Target, a DinB-like domain-containing protein: MSNQLQMGLSELFREVFEGVAPEASGTWFVQGKEAIFDAVQQLPAADASVRKCGMSASIGAHVRHLCYYLQLFNANLREENPDSDWEGSWAVQEFDEESWQRLREELREEYDFAVDWYRSEPTYVDDEQAIYAIANLAHAAYHLGAIRALLPVAGRS

Starting minibinder: MERLTEEEREELFKKEDKIARQVDEKFDAAMKTGDGEEARRQLREILALLKELSEINDYILEHSQ

Modelled complex:
Amino acid sequence: MSNQLQMGLSELFREVFEGVAPEASGTWFVQGKEAIFDAVQQLPAADASVRKCGMSASIGAHVRHLCYYLQLFNANLREENPDSDWEGSWAVQEFDEESWQRLREELREEYDFAVDWYRSEPTYVDDEQAIYAIANLAHAAYHLGAIRALLPVAGRS
Amino acid sequence: MERLTEEEREELFKKEDKIARQVDEKFDAAMKTGDGEEARRQLREILALLKELSEINDYILEHSQ
Repeated sequence: MSNQLQMGLSELFREVFEGVAPEASGTWFVQGKEAIFDAVQQLPAADASVRKCGMSASIGAHVRHLCYYLQLFNANLREENPDSDWEGSWAVQEFDEESWQRLREELREEYDFAVDWYRSEPTYVDDEQAIYAIANLAHAAYHLGAIRALLPVAGRS
Repeated sequence: MERLTEEEREELFKKEDKIARQVDEKFDAAMKTGDGEEARRQLREILALLKELSEINDYILEHSQ
């Protein structure tokens, strides 16, 4: 029983970024190629850079902020205290193909570190870490939803 | 189900922007406090704000297809 919630969080975190595991019997967040990496993998930098129709942030800005959020989460797991720059994390709205590819690679790296942590049985030392792990998952799920809501506007309006 | 007008989408995005900045500030506070009770309070508030954001995103997505 004690490991099933942690395994569930790990599976949900993976689903948000990579989609359902091959052995999974169902889905919670995605029903196909709708996970974060699938949504952004083939997206041209021009489409990731669009801000129109009242958009406060481009898809690329959402990805950059999500990456920054994971970087802070991972730094906390390493017991580090980096300075934060939340306004800076949203500041870059436009990307060329090179910077867009670098960002997607960076996001993958931060995700790989975080998902390995979620898969580590007895990683939670107290209720605070458990709540933090849940908040991090919920934040990632928010960005999945935001990116999906922006795809029809940014690339195919 | 009706598609959102451009003006309606703009208002929803503005609302999301405000909520997202609150999430950023509270997440930062939660990570920097040395007080576990304060951290738990901030994280609970973050989850409530993220739920609100998710509801807005679901609405936008449902009315954009």

All structures and outcomes described here were computational predictions, and none was measured experimentally.

The binder mutant V23F+D24E+F27Y+D28M, written hereafter as V23->F + D24->E + F27->Y + D28->M, was expected to be a much stronger binder than the starting design, which had no reliable placement on the target. In the binder's first helix, E24 hydrogen-bonded to target H65, W86, H139 and H143, while F23 lay against target A138, H139 and Y142. Binder Y27 contacted target Y69, Y132 and A135 and hydrogen-bonded to N136, and binder M28 met target Y69 and L72. Glutamate's longer reach and the surrounding packing probably anchored the helix, although this mutant did not separate their contributions. It became the template, the running best on which mutants were built.

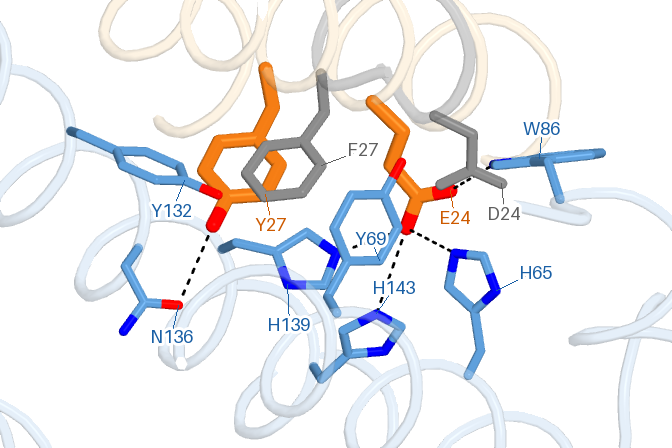
D24->E and F27->Y, with old side chains in gray, new ones in orange, and target H65, Y69, W86, Y132, N136, H139 and H143 in blue. Here and below, any dashes link polar atoms that lie close in one sampled model; the description keeps to bonds found in a majority of the models.

E10->I + F23->L + G34->S + N57->D was predicted to be strongly deleterious. In the template, binder E10 had touched target G54, binder F23 had sat against target A138, H139 and Y142, binder G34 had grazed target E128, and binder N57 had rested on target G145 and A149. The mutant could not be placed reliably, and no single mutation could be blamed.

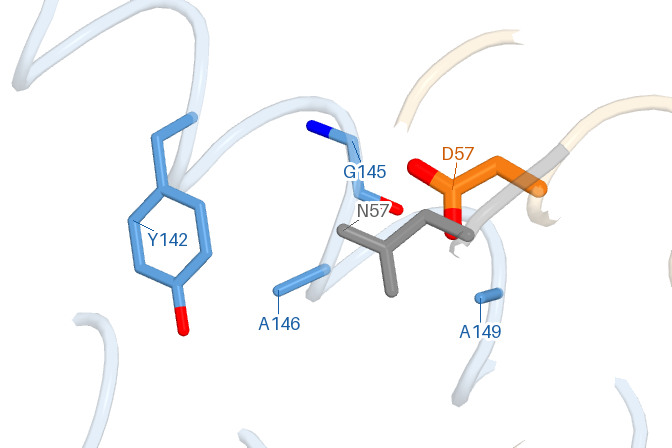
N57->D with target Y142, G145, A146 and A149.

With L53->A, the modelled interaction got much weaker. This second-helix position still touched target Y142, but binder A20 and F23 lost contact with that ring, and F23 also left target A138. Leucine's bulk may have supported the packing of both helices around the tyrosine.

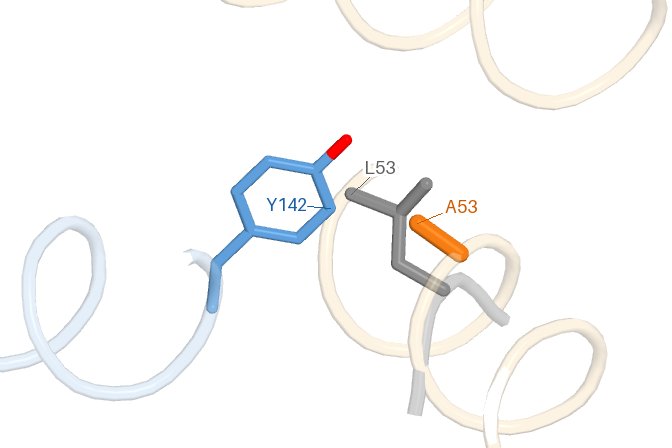
L53->A beside target Y142.

L53->W was computed to be highly unfavorable. The leucine's contact with target Y142 gave way to a model with no dependable binding arrangement. Together with the alanine result, this suggested a space suited to leucine, underfilled by a methyl group and crowded by an indole.

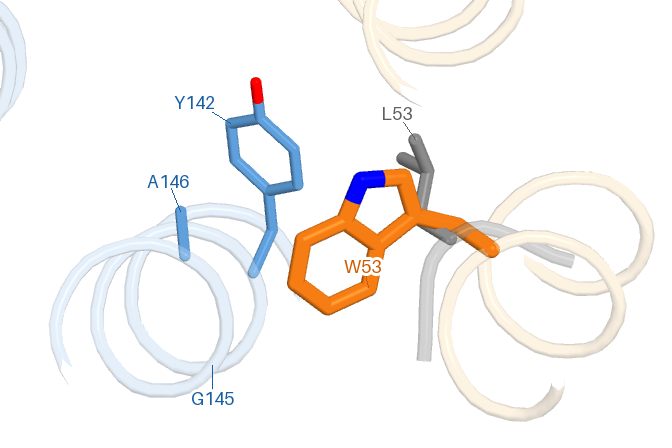
L53->W with target Y142, G145 and A146.

E10->D was predicted to be neutral, and the template was kept. The shorter acid retained the contact with target G54 and added one with C53, so side-chain length seemed to matter little beside this target loop.

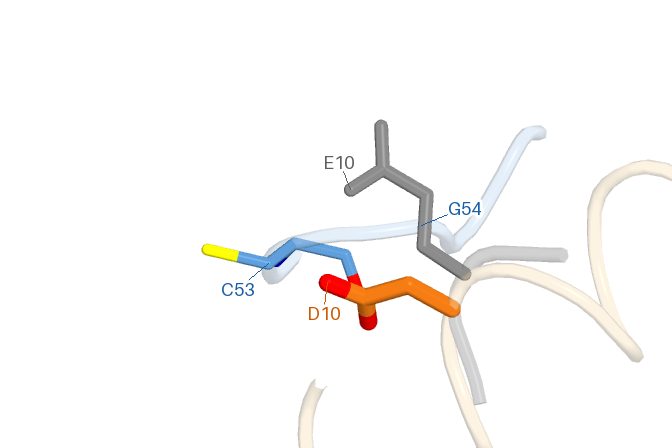
E10->D next to target C53 and G54.

R3->E left the modelled interaction essentially unchanged and was not adopted. Neither side chain at this binder loop position touched the target consistently, which probably explained why the charge reversal was tolerated.

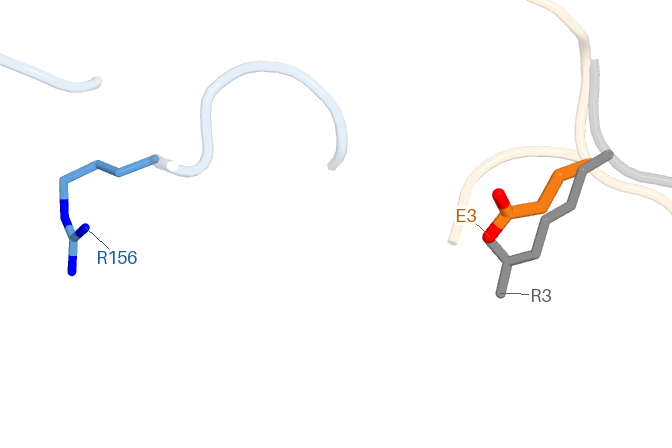
R3->E and target R156.

L50->I was expected to hurt considerably. Like leucine, isoleucine contacted target A138 and Y142 from the second helix, but binder F23 lost both of these partners and binder A20 lost Y142. New contacts, from binder E24 to target W86 and from the binder A30 backbone to target Y132, did not compensate. Branching closer to the backbone may have disturbed the neighboring packing.

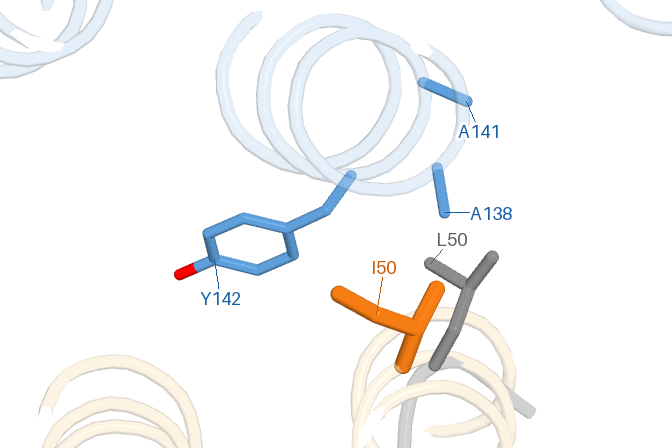
L50->I with target A138, A141 and Y142.

The F13->W + T33->K + R40->M + L43->W mutant was expected to be a far weaker binder. Its position on the target was uncertain. Previously, binder F13 had contacted target G54, M55 and L150, binder T33 had brushed target E128, binder R40 had formed a salt bridge with target D127, and binder L43 had covered target I131, I134 and A135. Oversized tryptophans and the missing charge pair were both plausible causes.

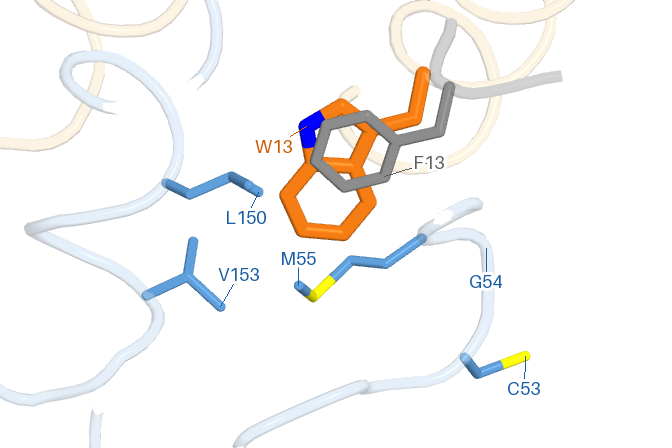
F13->W with target C53, G54, M55, L150 and V153.

R21->L + F23->Y + R40->Y + Q65->R was computed to be very unfavorable, and no credible complex emerged. It replaced binder R21, which had leaned on target W86, and binder Q65, which had just reached target P152. It also removed the arginine paired with target D127 and added a hydroxyl to the ring beside target H139 and Y142. These effects could not be disentangled.

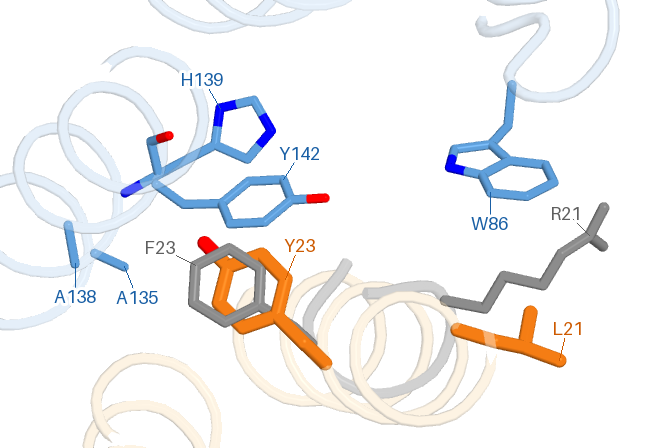
F23->Y and R21->L with target W86, A135, A138, H139 and Y142.

E6->S was predicted to be neutral and was not carried forward. Glutamate had touched target C53, whereas serine made no persistent contact, suggesting that this interaction was dispensable.

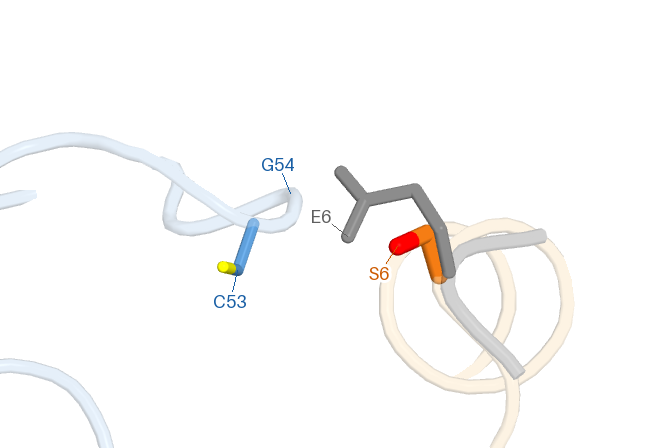
E6->S with target C53 and G54.

E24->R made the modelled interaction far weaker. Glutamate had hydrogen-bonded to target H65, W86, H139 and H143, but with arginine the binder had no well-defined position. A longer, positive side chain that donates hydrogen bonds was probably a poor replacement for a carboxylate that accepts them.

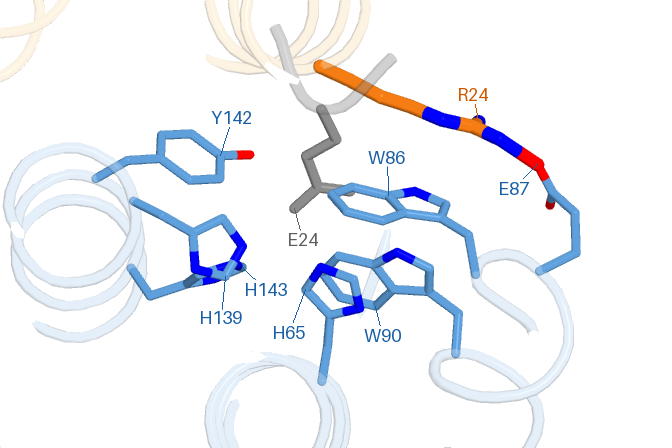
E24->R with target H65, W86, E87, W90, H139, Y142 and H143.

D17->Q was expected to hurt. Aspartate had only skimmed target S56, and glutamine made fuller contact with it, so the contacts did not explain the decline. The template retained D17.

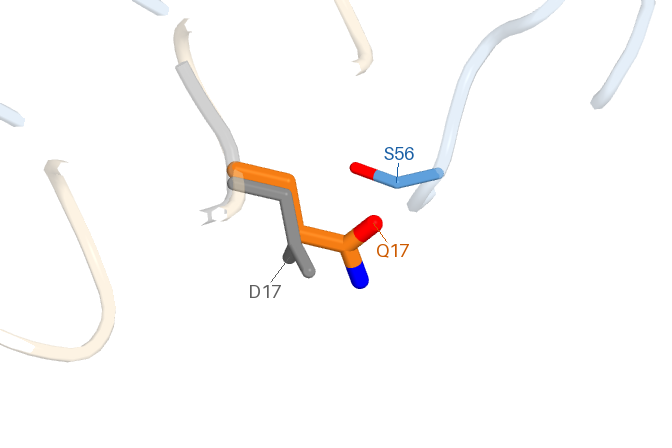
D17->Q beside target S56.

A30->V was predicted to be beneficial and entered the template. Alanine had made no lasting target contact, whereas valine reached target Y132, probably covering more of its ring with nonpolar surface. Elsewhere, binder E10 gained contact with target C53. The improvement came even though binder E24 lost its hydrogen bond to target W86 and its packing against H139, and the binder D35 backbone lost a hydrogen bond to target E128.

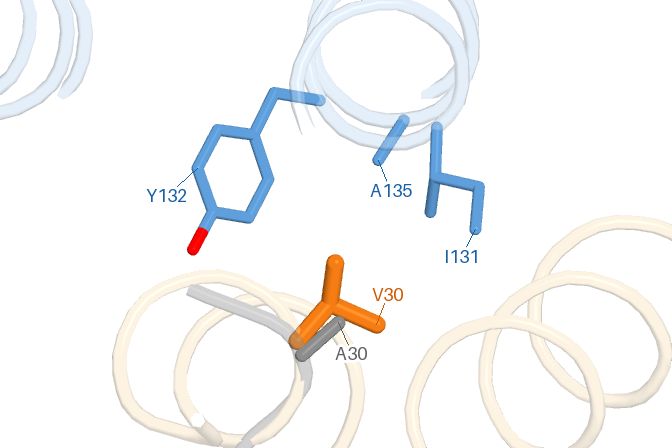
A30->V with target I131, Y132 and A135.

On this template, A20->N was computed to be strongly unfavorable. Asparagine replaced alanine's packing against target Y142 with a hydrogen bond, but binder F23 left that tyrosine and binder E24 lost its hydrogen bond and packing with target H65. Added contacts with target Y69 and Y132 did not offset this. The larger, polar residue apparently shifted its neighbors away from their partners.

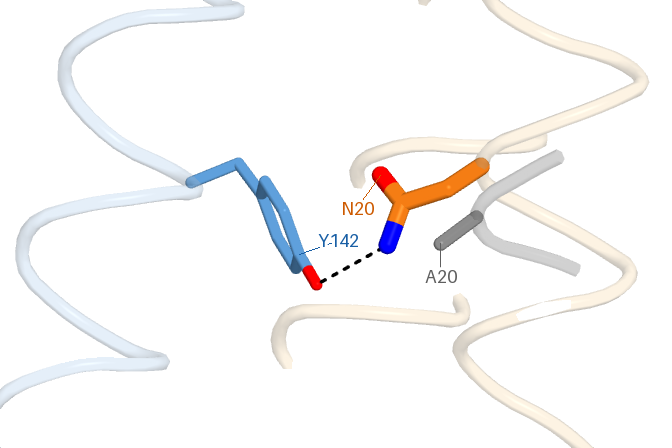
A20->N next to target Y142.

For E10->L + M28->N + A39->L + L53->M, the modelled interaction got much weaker. The original residues had contacted, respectively, the target's C53–G54 segment, Y69, I131 and Y142, and the mutant had no trustworthy binding arrangement. Making position 28 polar or altering the fit at 39 or 53 could have contributed, but none of these mutations was tested alone.

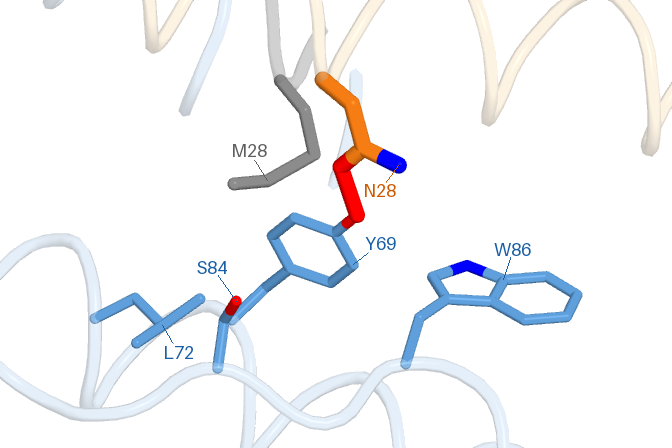
M28->N with target Y69, L72, S84 and W86.

The reversion F23->V was predicted to be highly deleterious. Phenylalanine had lain against target H139 and Y142, and without it the binder could no longer be positioned with confidence. This isolated F23 as an important part of the first mutant, probably because valine was too short to reach those rings.

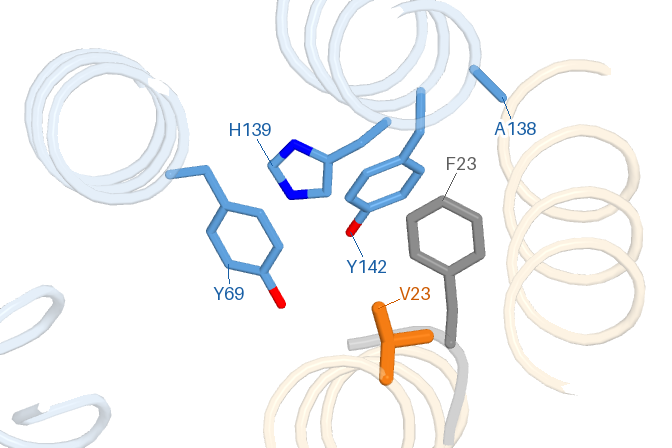
F23->V with target Y69, A138, H139 and Y142.

E16->L was expected to give a much weaker binder. Glutamate had made only marginal contact with target Y142 and A146, yet leucine left no reliable complex. Such light contacts did not account for so large an effect.

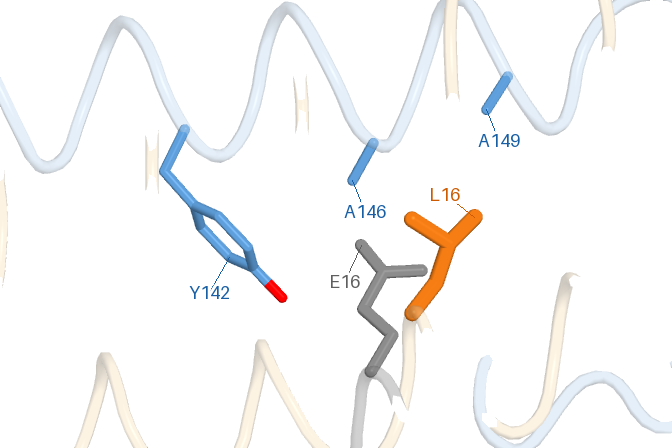
E16->L with target Y142, A146 and A149.

With R9->L, the modelled interaction got stronger, and the mutation was kept. Arginine had touched target V153 while lying near the like charge of target R156. Leucine retained V153 and added target C53. The binder L4 backbone also gained a hydrogen bond to target R156, and binder F13 reached target V153. Relief of repulsion and better nonpolar packing were both likely contributors.

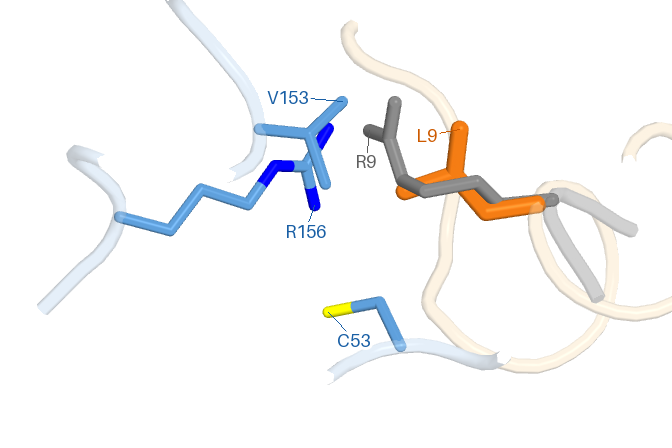
R9->L with target C53, V153 and R156.

The best design carried R9->L + V23->F + D24->E + F27->Y + D28->M + A30->V. It had a confidently modelled interface and was expected to be a far stronger binder than the starting design.

Final sequence: MERLTEEELEELFKKEDKIARQFEEKYMAVMKTGDGEEARRQLREILALLKELSEINDYILEHSQ

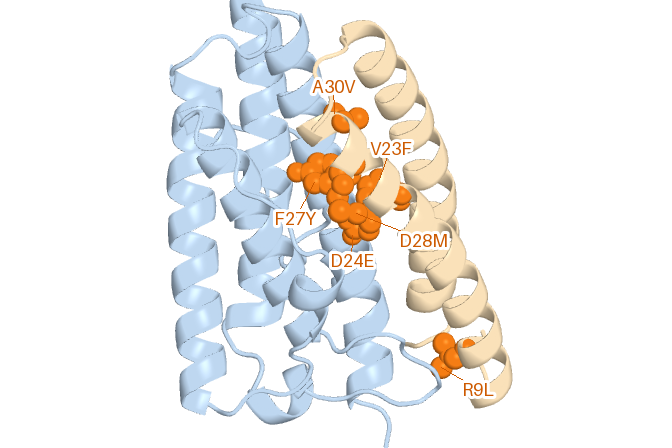
The final complex, with the target in pale blue, the binder in pale orange and side chains that differ from the start as orange spheres.

Overall, the predictions favored a glutamate at binder position 24, hydrogen-bonded to target H65, H139 and H143, within a closely fitted, largely nonpolar surface. Around target Y142, they favored phenylalanine at binder position 23, leucines at 50 and 53, and a small alanine at 20. Modest hydrophobic side chains helped farther out, with binder V30 against target Y132 and binder L9 against target C53 and V153. The best model also placed binder Y27 and M28 on target Y69, binder F13 on target M55 and L150, binder L43 on target I131, I134 and A135, and binder R40 opposite target D127, although these positions were only ever mutated in combination.

The mutations tried singly at binder positions 3, 6 and 10 made little difference. The predictions disfavored arginine at 24, valine at 23, asparagine at 20, isoleucine at 50 and a much smaller or larger residue at 53, as well as E16->L and D17->Q for less clear reasons. A new contact was not expected to help when it came at the expense of the packing around target Y142.